A nanobody against RcdA, round by round

The target is RcdA, the regulator of CtrA degradation, from Oceanibaculum. The site is an acidic loop and the helix that follows it, with a little of the neighbouring helical surface.

Target sequence: MAILPIDRAYSEIFALLIEARDCVIDMRRRRGAHYAGSVDARASYEALRVTSRLTHAMAWVMVQKAVGSGEMTVQEARDERHRLGGQQVCLHEPEEDLDLPPHLDSLLSRSLAIYRRIERLDRQHGGGQHGGVPASH

Starting nanobody: DVQLVESGGGLVQAGGSLRLSCAASGFTFSRYNMYWGRQAPGKGREWVSGISGSGSSTAYASSVKGRFTISRDNAKNTLYLQMNNLKPEDTALYYCARRHRSGSAEYYWGQGTQVTVSS

The two are predicted to dock like this:
């Protein structure tokens, strides 16, 4: 699997955050016009999931940038508070297809893809930076 | 098995127009949101536009809004992208796409059709 460069990840997540903000603003302008009530409630919930994925992923990326600049040590970055969070909400995928607006639906897919890439990097955190010693037990 | 076959790409001068088509098979076309994406040389894939299964709702990337129009003909199982006022930065391989499932990070993609816009 290709390793996602941190600066590229930062740029991609930032662009998605801007898109998500714009999507939410557009959804709020249209509220009460064209959505069925149950679809509207689900769309709002899923927009929050997109935002949660992107904010957790960005927080992790910013810690890695601090390590790269020398502002934080690798050991400090391994502290629990700097690990990727939000897995319970962020890794959730619907069991069935939802009839969501196309922009939000696209954001759900792209935000999950980014979150999973960051999750894989976070899991590799303890084993890959200084010689590849595998986790033992 | 899901198949998506794009066509209609080509070389066009800046300011020109092209209409892309995507023939879909292997699934109930009208049940699925459909998407166009593109990949310029040396760059990652970029979402361009999406349309709901019925065609009643559309969305566009800001870079193409007002210039591109996504549409579909559910009787012909065909997705379209009308591209007007083309610019050199629109040069890319354009892909038709369907998600595996709602919210999934995985897509079925076609092979793509090349659009080249000369200045």
């Amino acid at each position: 699997m290709a390793i996602l460069p941190i600066d590229r990840a930062y740029s991609e997540i930032f662009a998605l955050l801007i898109e998500a903000r714009d999507c939410v603003i557009d959804m709020r302008r249209r509220r009460g016009a064209h959505y069925a009530g149950s679809v509207d409630a689900r769309a709002s919930y899923e927009a929050l999931r997109v935002t949660s994925r992107l904010t957790h992923a960005m927080a992790w990326v910013m810690v890695q940038k601090a390590v790269g600049s020398g502002e934080m040590t690798v050991q400090e970055a391994r502290d629990e508070r700097h690990r990727l969070g939000g897995q319970q909400v962020c890794l959730h995928e619907p069991e069935e297809d939802l009839d969501l607006p196309p922009h939000l639906d696209s954001l759900l897919s792209r935000s999950l893809a980014i979150y999973r890439r960051i999750e894989r990097l976070d899991r590799q955190h303890g084993g890959g930076q200084h010689g590849g010693v595998p986790a033992s037990h | 098995d899901v198949q998506l076959v794009e066509s209609g790409g080509g070389l066009v001068q800046a300011g020109g127009s092209l209409r892309l088509s995507c023939a879909a098979s292997g699934f109930t076309f009208s049940r699925y949101n459909m998407y166009w994406g593109r990949q310029a040389p040396g760059k990652g894939r970029e979402w361009v536009s999406g349309i709901s299964g019925s065609g009643s709702s559309t969305a566009y990337a800001s870079s193409v809004k007002g210039r591109f129009t996504i549409s579909r003909d559910n009787a012909k199982n065909t997705l379209y992208l009308q591209m007007n006022n083309l610019k050199p930065e629109d040069t890319a391989l354009y892909y038709c796409a369907r998600r595996h499932r709602s919210g999934s990070a995985e897509y079925y993609w076609g092979q793509g059709t090349q659009v080249t816009v000369s200045s």

Residues are numbered sequentially along each chain, not by an antibody scheme. Every structure here is modelled, and every verdict on binding is a prediction from that model, not a measurement.

The target's loop runs from about Glu93 to Pro101, and the helix begins at Pro102. In the starting design, our first parent, binder Asn33, Tyr35 and Arg99 converge on target Asp105. Framework Trp47 lies against target His103, Ser106 and Arg110, while CDR3 spans loop and helix.

Round 1 makes S52Y/G103M, for a large predicted loss. In the parent, Ser52 in CDR2 grazes target Pro102, and Gly103 in CDR3 sits close to target Asp105, Leu108 and Leu112. The variant cannot be placed reliably. Either new side chain may fit poorly, but there are no contacts to tell us which.

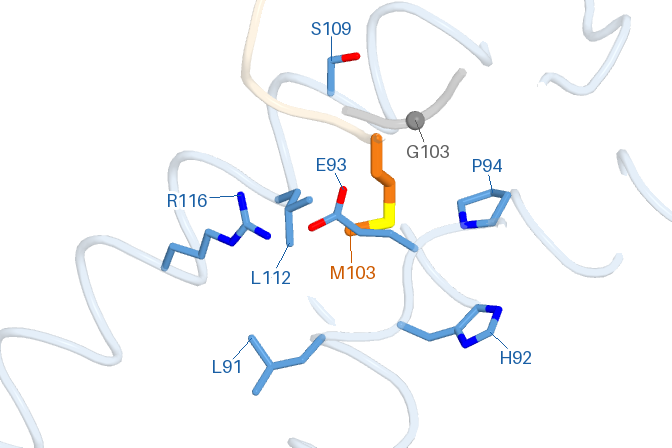
G103M overlaid on the parent's pose near target Glu93, Ser109 and Leu112, with the old residue gray, the new one orange and the target blue. Throughout, dashed lines are the polar contacts of just the one model drawn; the discussion ignores those that don't recur across predictions.

Round 2, G50W/R99Y, is predicted to weaken binding greatly. Gly50 in CDR2 lies just against target Pro102, and Arg99 in CDR3 forms a salt bridge with target Asp105. No dependable pose emerges, perhaps because two aromatic rings crowd the centre of the interface.

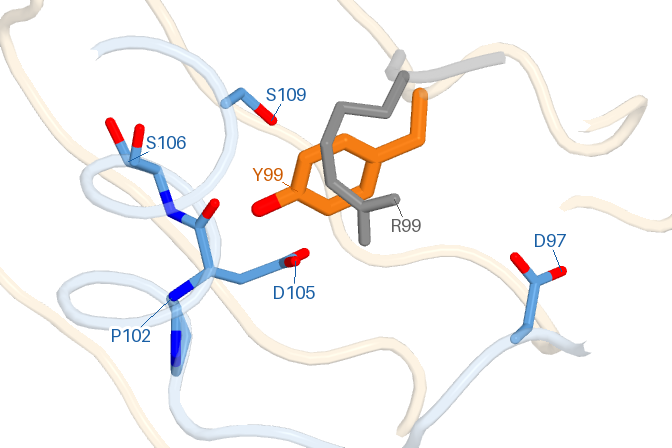
R99Y overlaid on the parent's pose, beside target Pro102, Asp105 and Ser106.

With N33I/A59R in round 3, the nanobody is predicted to bind far more weakly. Asn33 in CDR1 hydrogen-bonds to target Asp105 and the backbone of Leu100, which an isoleucine side chain cannot do. Arginine also puts bulk and charge where Ala59 in CDR2 rests on target His103. The variant's placement is uncertain, and either mutation could be responsible.

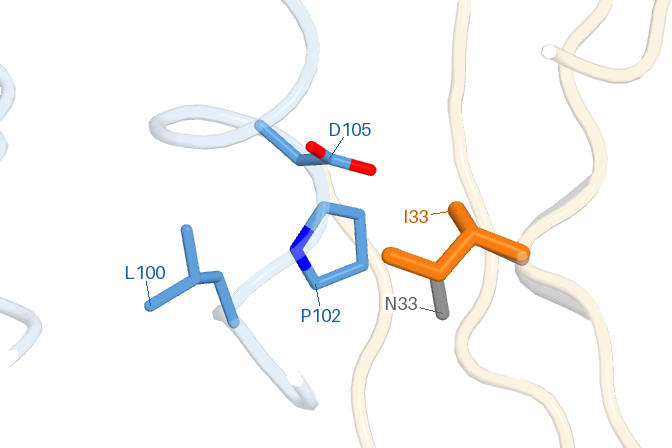
N33I overlaid on the parent's pose, with target Leu100, Pro102 and Asp105.

Round 4 tries I51A/S52V in CDR2, and the predicted loss is large. Both original residues only brush target Pro102, yet the variant has no convincing pose. Those contacts hardly explain it, though Ile51 usually packs into a nanobody's core and may support the loop.

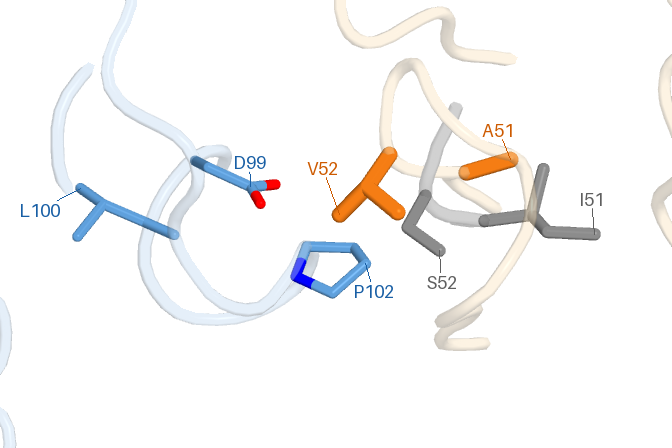
I51A/S52V near target Asp99, Leu100 and Pro102.

In round 5, S102R/Y107D is predicted to diminish binding. In the parent's CDR3, Ser102 hydrogen-bonds to target Asp97 and the Leu98 backbone, while Tyr107 lies on target Ser109 and hydrogen-bonds to it. The model cannot settle on a pose. Changing contacts to both loop and helix may be too much, and aspartate cannot match tyrosine's reach.

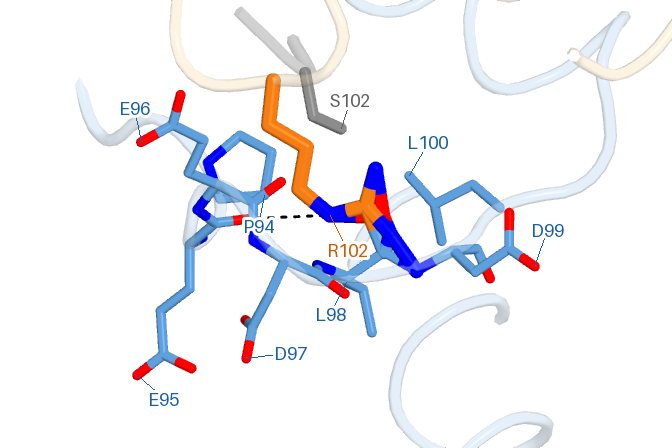
S102R against the target loop from Pro94 to Leu100.

Round 6 brings S102Y/S104N and a predicted loss. Binder Ser102 gives up its hydrogen bonds, and the tyrosine merely skims target Pro94, Glu96 and Asp97. The backbone hydrogen bond from binder Ser104 to target Ser109 also goes, leaving Asn104 loosely near target Glu93 and Leu112. The larger side chains probably unseat CDR3.

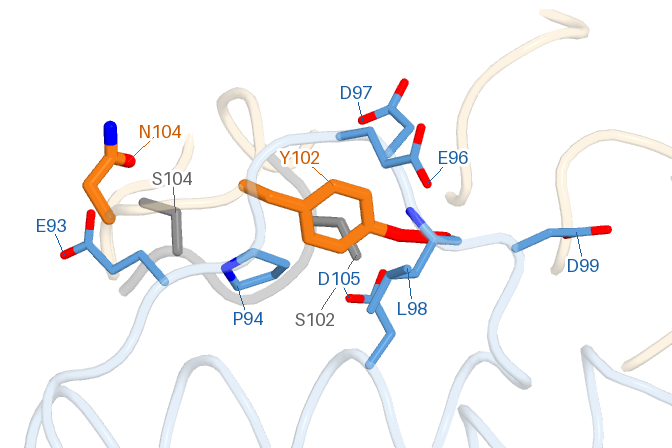
S102Y/S104N with target Glu93, Pro94, Glu96 and Asp97.

Y32E/A59Y, in round 7, is predicted to weaken binding. Binder Tyr59 meets target His103 as alanine did, and Tyr35 even gains a hydrogen bond to the target's Pro102 backbone. In CDR1, however, Glu32 loses the tyrosine's light contact with target Asp97. Repulsion from the acidic loop is plausible, though bulk at binder position 59 may also cost something.

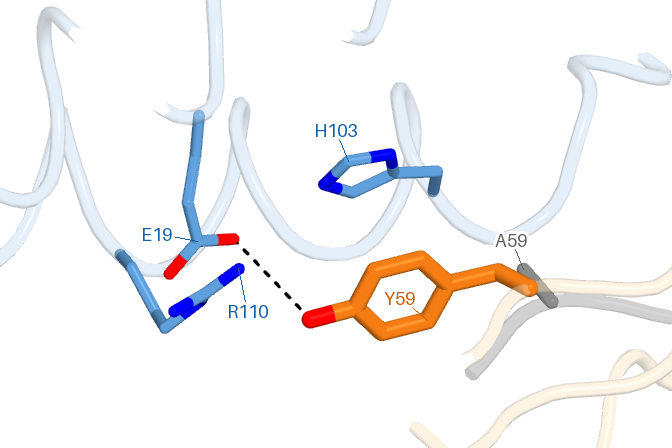
A59Y beside target Glu19, His103 and Arg110.

Round 8 makes S57D/H100Y, for a predicted gain. Asp57 in CDR2 keeps the serine's contact with target Pro102 and adds a salt bridge to target Arg30. In CDR3, Tyr100 just reaches target Asp97, where histidine made no lasting contact, and Arg99 gains a hydrogen bond to the target's Asp105 backbone. The new charge pair looks the likeliest contributor, though it is not tested alone. This design becomes the parent.

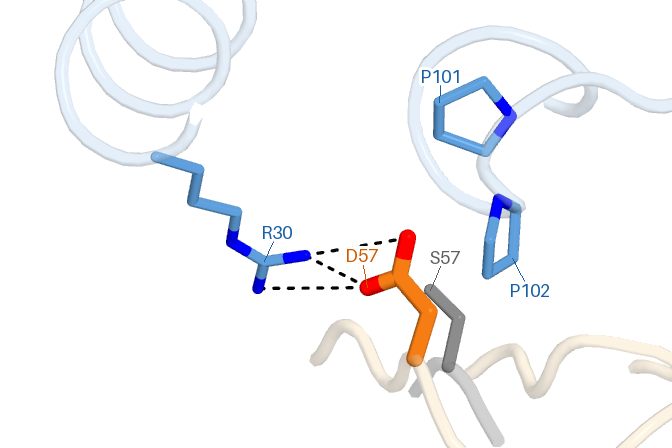
S57D with target Arg30, Pro101 and Pro102.

Round 9, D57S/E106D, is predicted to diminish binding. Binder Ser57 still lies on target Pro102 but loses the bridge to Arg30, and neither acid at CDR3 position 106 holds a contact. New hydrogen bonds from binder Trp47 to target Ser106 and binder Ser102 to target Asp105 apparently do not compensate, which supports a role for the bridge.

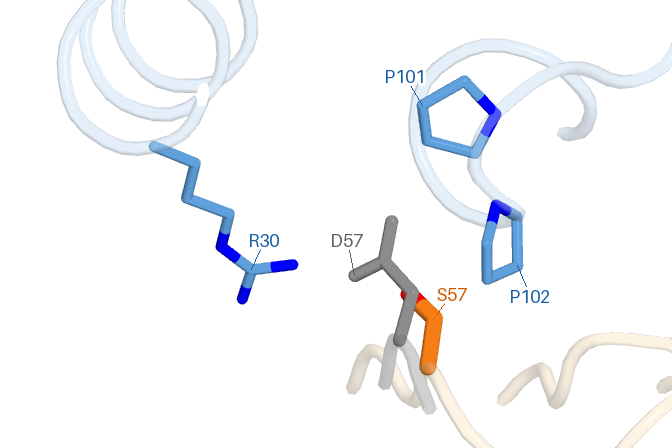
D57S with target Arg30, Pro101 and Pro102.

The round 10 variant, D57N/G103E, is predicted to bind more weakly. Asparagine keeps aspartate's shape and its contact with target Pro102, but has no charge for Arg30. Binder Glu103 makes a backbone hydrogen bond to target Arg116, and binder Arg98 and Arg99 pair with target Glu96 and Glu93. Meanwhile binder Ser102 lets go of target Asp97, so rearrangement may contribute alongside the missing charge.

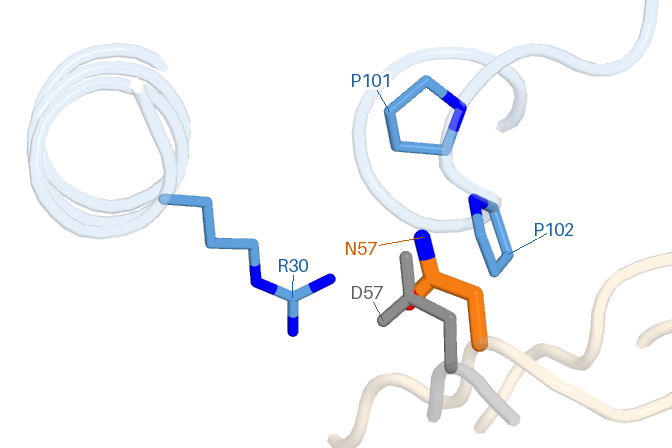
D57N near target Arg30, Pro101 and Pro102.

Round 11 tries G50A/R101E, giving a predicted loss. Binder Ala50 sits more firmly on target Pro102 than glycine did, but Tyr35 loses its packing there, and Arg99 loosens on target Asp105. Binder Arg101, salt-bridged to target Glu93 in this parent, becomes a glutamate that scarcely meets Asp97. Reversing the charge beside so acidic a loop is probably unfavourable.

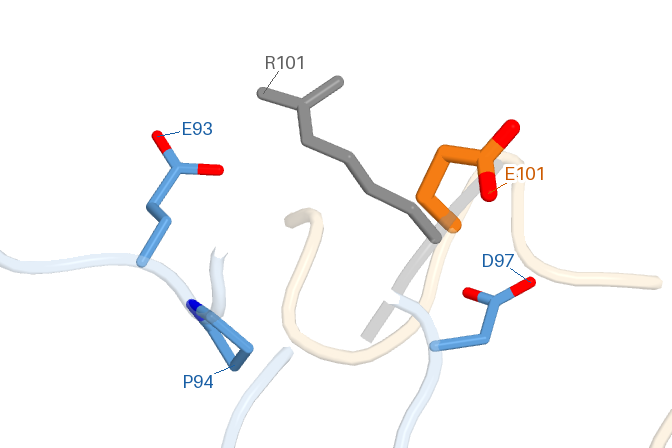
R101E near target Glu93, Pro94 and Asp97.

In round 12, D57S/S102P is predicted to weaken binding. The bridge to target Arg30 disappears again, and the new proline trades the serine's hydrogen bonds to target Asp97 and Leu98 for packing against Glu96. Since the other variants lacking Asp57 also fall behind this parent, we cannot pin the result on proline.

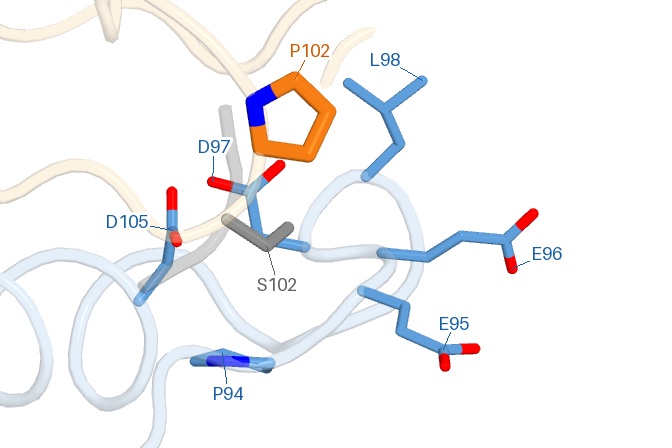
S102P with target Glu96, Asp97 and Leu98.

Round 13 makes Y35S/R99P, and the predicted gain is large. Both original residues bond to target Asp105, whereas Ser35 in CDR1 has no stable contact and Pro99 only grazes it. Binder Trp47 gains a hydrogen bond to target Ser106, and Ser52 eases off target Pro102. The contacts do not explain such a gain. Proline may stiffen the base of CDR3, or smaller residues may let the helix seat better. Both mutations pass into the new parent.

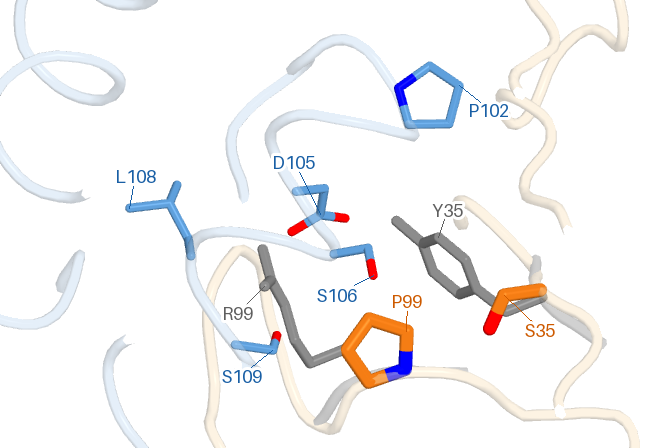
Y35S/R99P facing target Pro102, Asp105 and Ser106.

S52R/S102P, in round 14, is predicted to boost binding. Where binder Ser52 brushed target Pro102, arginine lies along target Asp99 and forms a salt bridge with it. The binder's own Pro102 gives up the serine's hydrogen bonds and nestles against target Glu96 and Leu100. Complementary charge and a compact ring both seem to suit this loop, though their shares are unknown. This is now the parent.

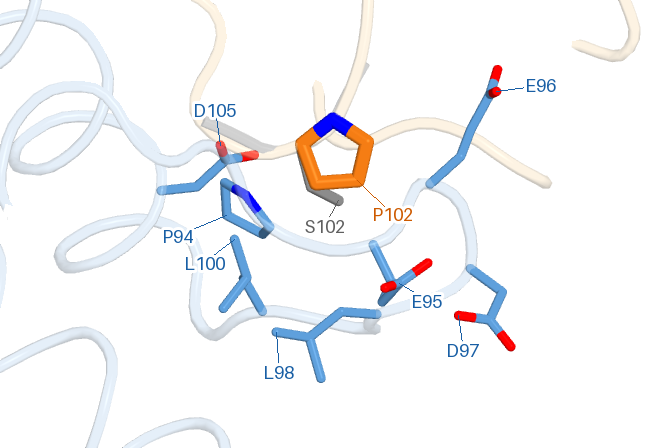
S102P with target Glu96, Asp97, Leu98 and Leu100.

With R101Y/S104M in round 15, the design is predicted to bind much more weakly. Binder Arg101 only skirts target Glu93 and Glu96, whereas tyrosine packs against Glu96, and binder Met104 keeps the backbone hydrogen bond to target Ser109. Nothing in these contacts accounts for the drop. Losing longer-range attraction to the acidic loop is one possibility.

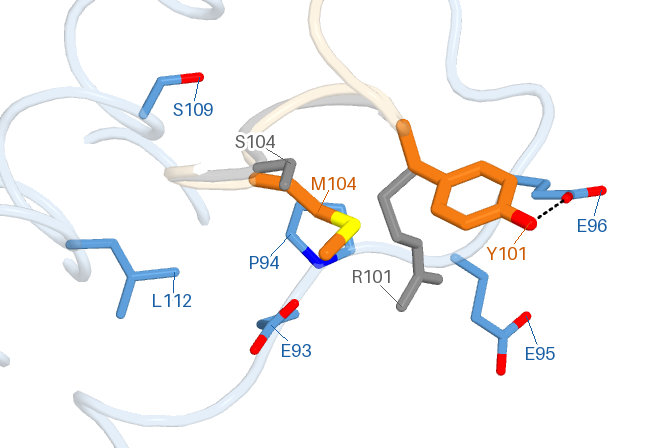
R101Y/S104M near target Glu93, Glu96, Ser109 and Leu112.

Round 16, N33H/R52F, gives a large predicted loss. Phenylalanine cannot replace Arg52's salt bridge to target Asp99, and histidine probably cannot copy Asn33's bonding geometry with target Leu100 and Asp105. The variant has no trustworthy pose in which to separate the two.

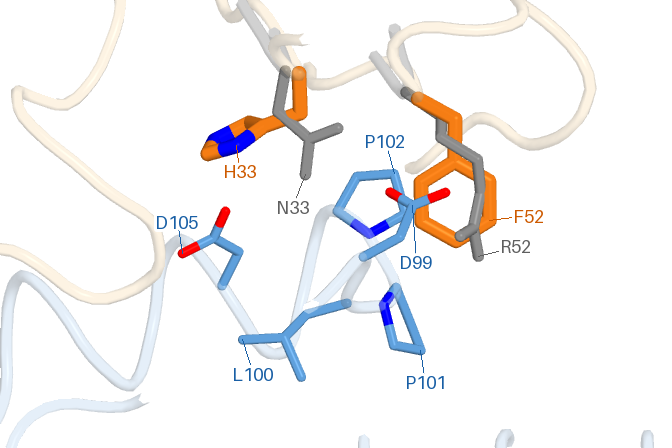
N33H/R52F with target Asp99, Leu100, Pro102 and Asp105.

Round 17 tries T58I/S104T, which is predicted to diminish binding. CDR2 position 58 stays in glancing contact with target Pro102, but binder Thr104 loses the backbone hydrogen bond to target Ser109, and Gly103 loses its own to target Asp105. Binder Pro102 shifts from target Glu96 and Leu100 to Asp97, which binder Arg101 now bridges. The branched threonine may be pulling CDR3 off the helix.

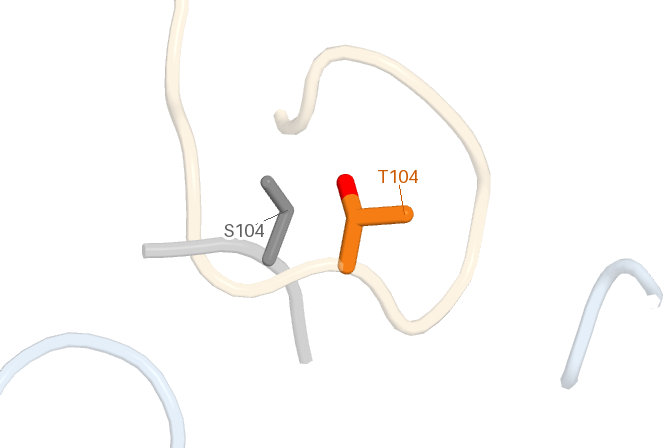
S104T with the parent overlaid on the variant's pose, and no target residue near enough to draw.

The best design is the one from round 14. It carries Y35S/S52R/S57D/R99P/H100Y/S102P and is predicted to bind far more tightly than the start, with a confidently modelled interface.

Final sequence: DVQLVESGGGLVQAGGSLRLSCAASGFTFSRYNMSWGRQAPGKGREWVSGIRGSGSDTAYASSVKGRFTISRDNAKNTLYLQMNNLKPEDTALYYCARPYRPGSAEYYWGQGTQVTVSS

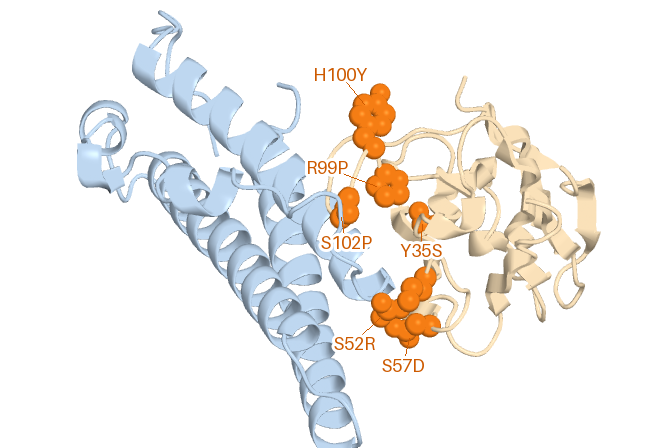
The final complex, with the target pale blue, the binder pale orange and the side chains that differ from the start as orange spheres.

The predictions favor a binder that matches the target's local charge: Asp57 for target Arg30, Arg52 for target Asp99, and probably Arg101 near the acidic loop. Binder Asn33 supplies hydrogen bonds to target Leu100 and Asp105. Along the helix, binder Trp47 and a small Ala59 cover target His103, Tyr107 holds target Ser109, and Ala105 rests on target Leu112 and Ala113. Compact residues are favored through the middle: Ser35 together with Pro99, Pro102 in company with Arg52, and Gly103 and Ser104, whose backbones bond to the helix.

Because the mutations come in pairs, the cautions are inferences. The predictions disfavor replacing Asn33, neutralizing Asp57, hydrophobic residues at binder position 52, acids facing the acidic loop, and bulk at binder positions 50 and 102 to 104. They also show that a salt bridge is not always worth keeping, since the largest predicted gain gives one up.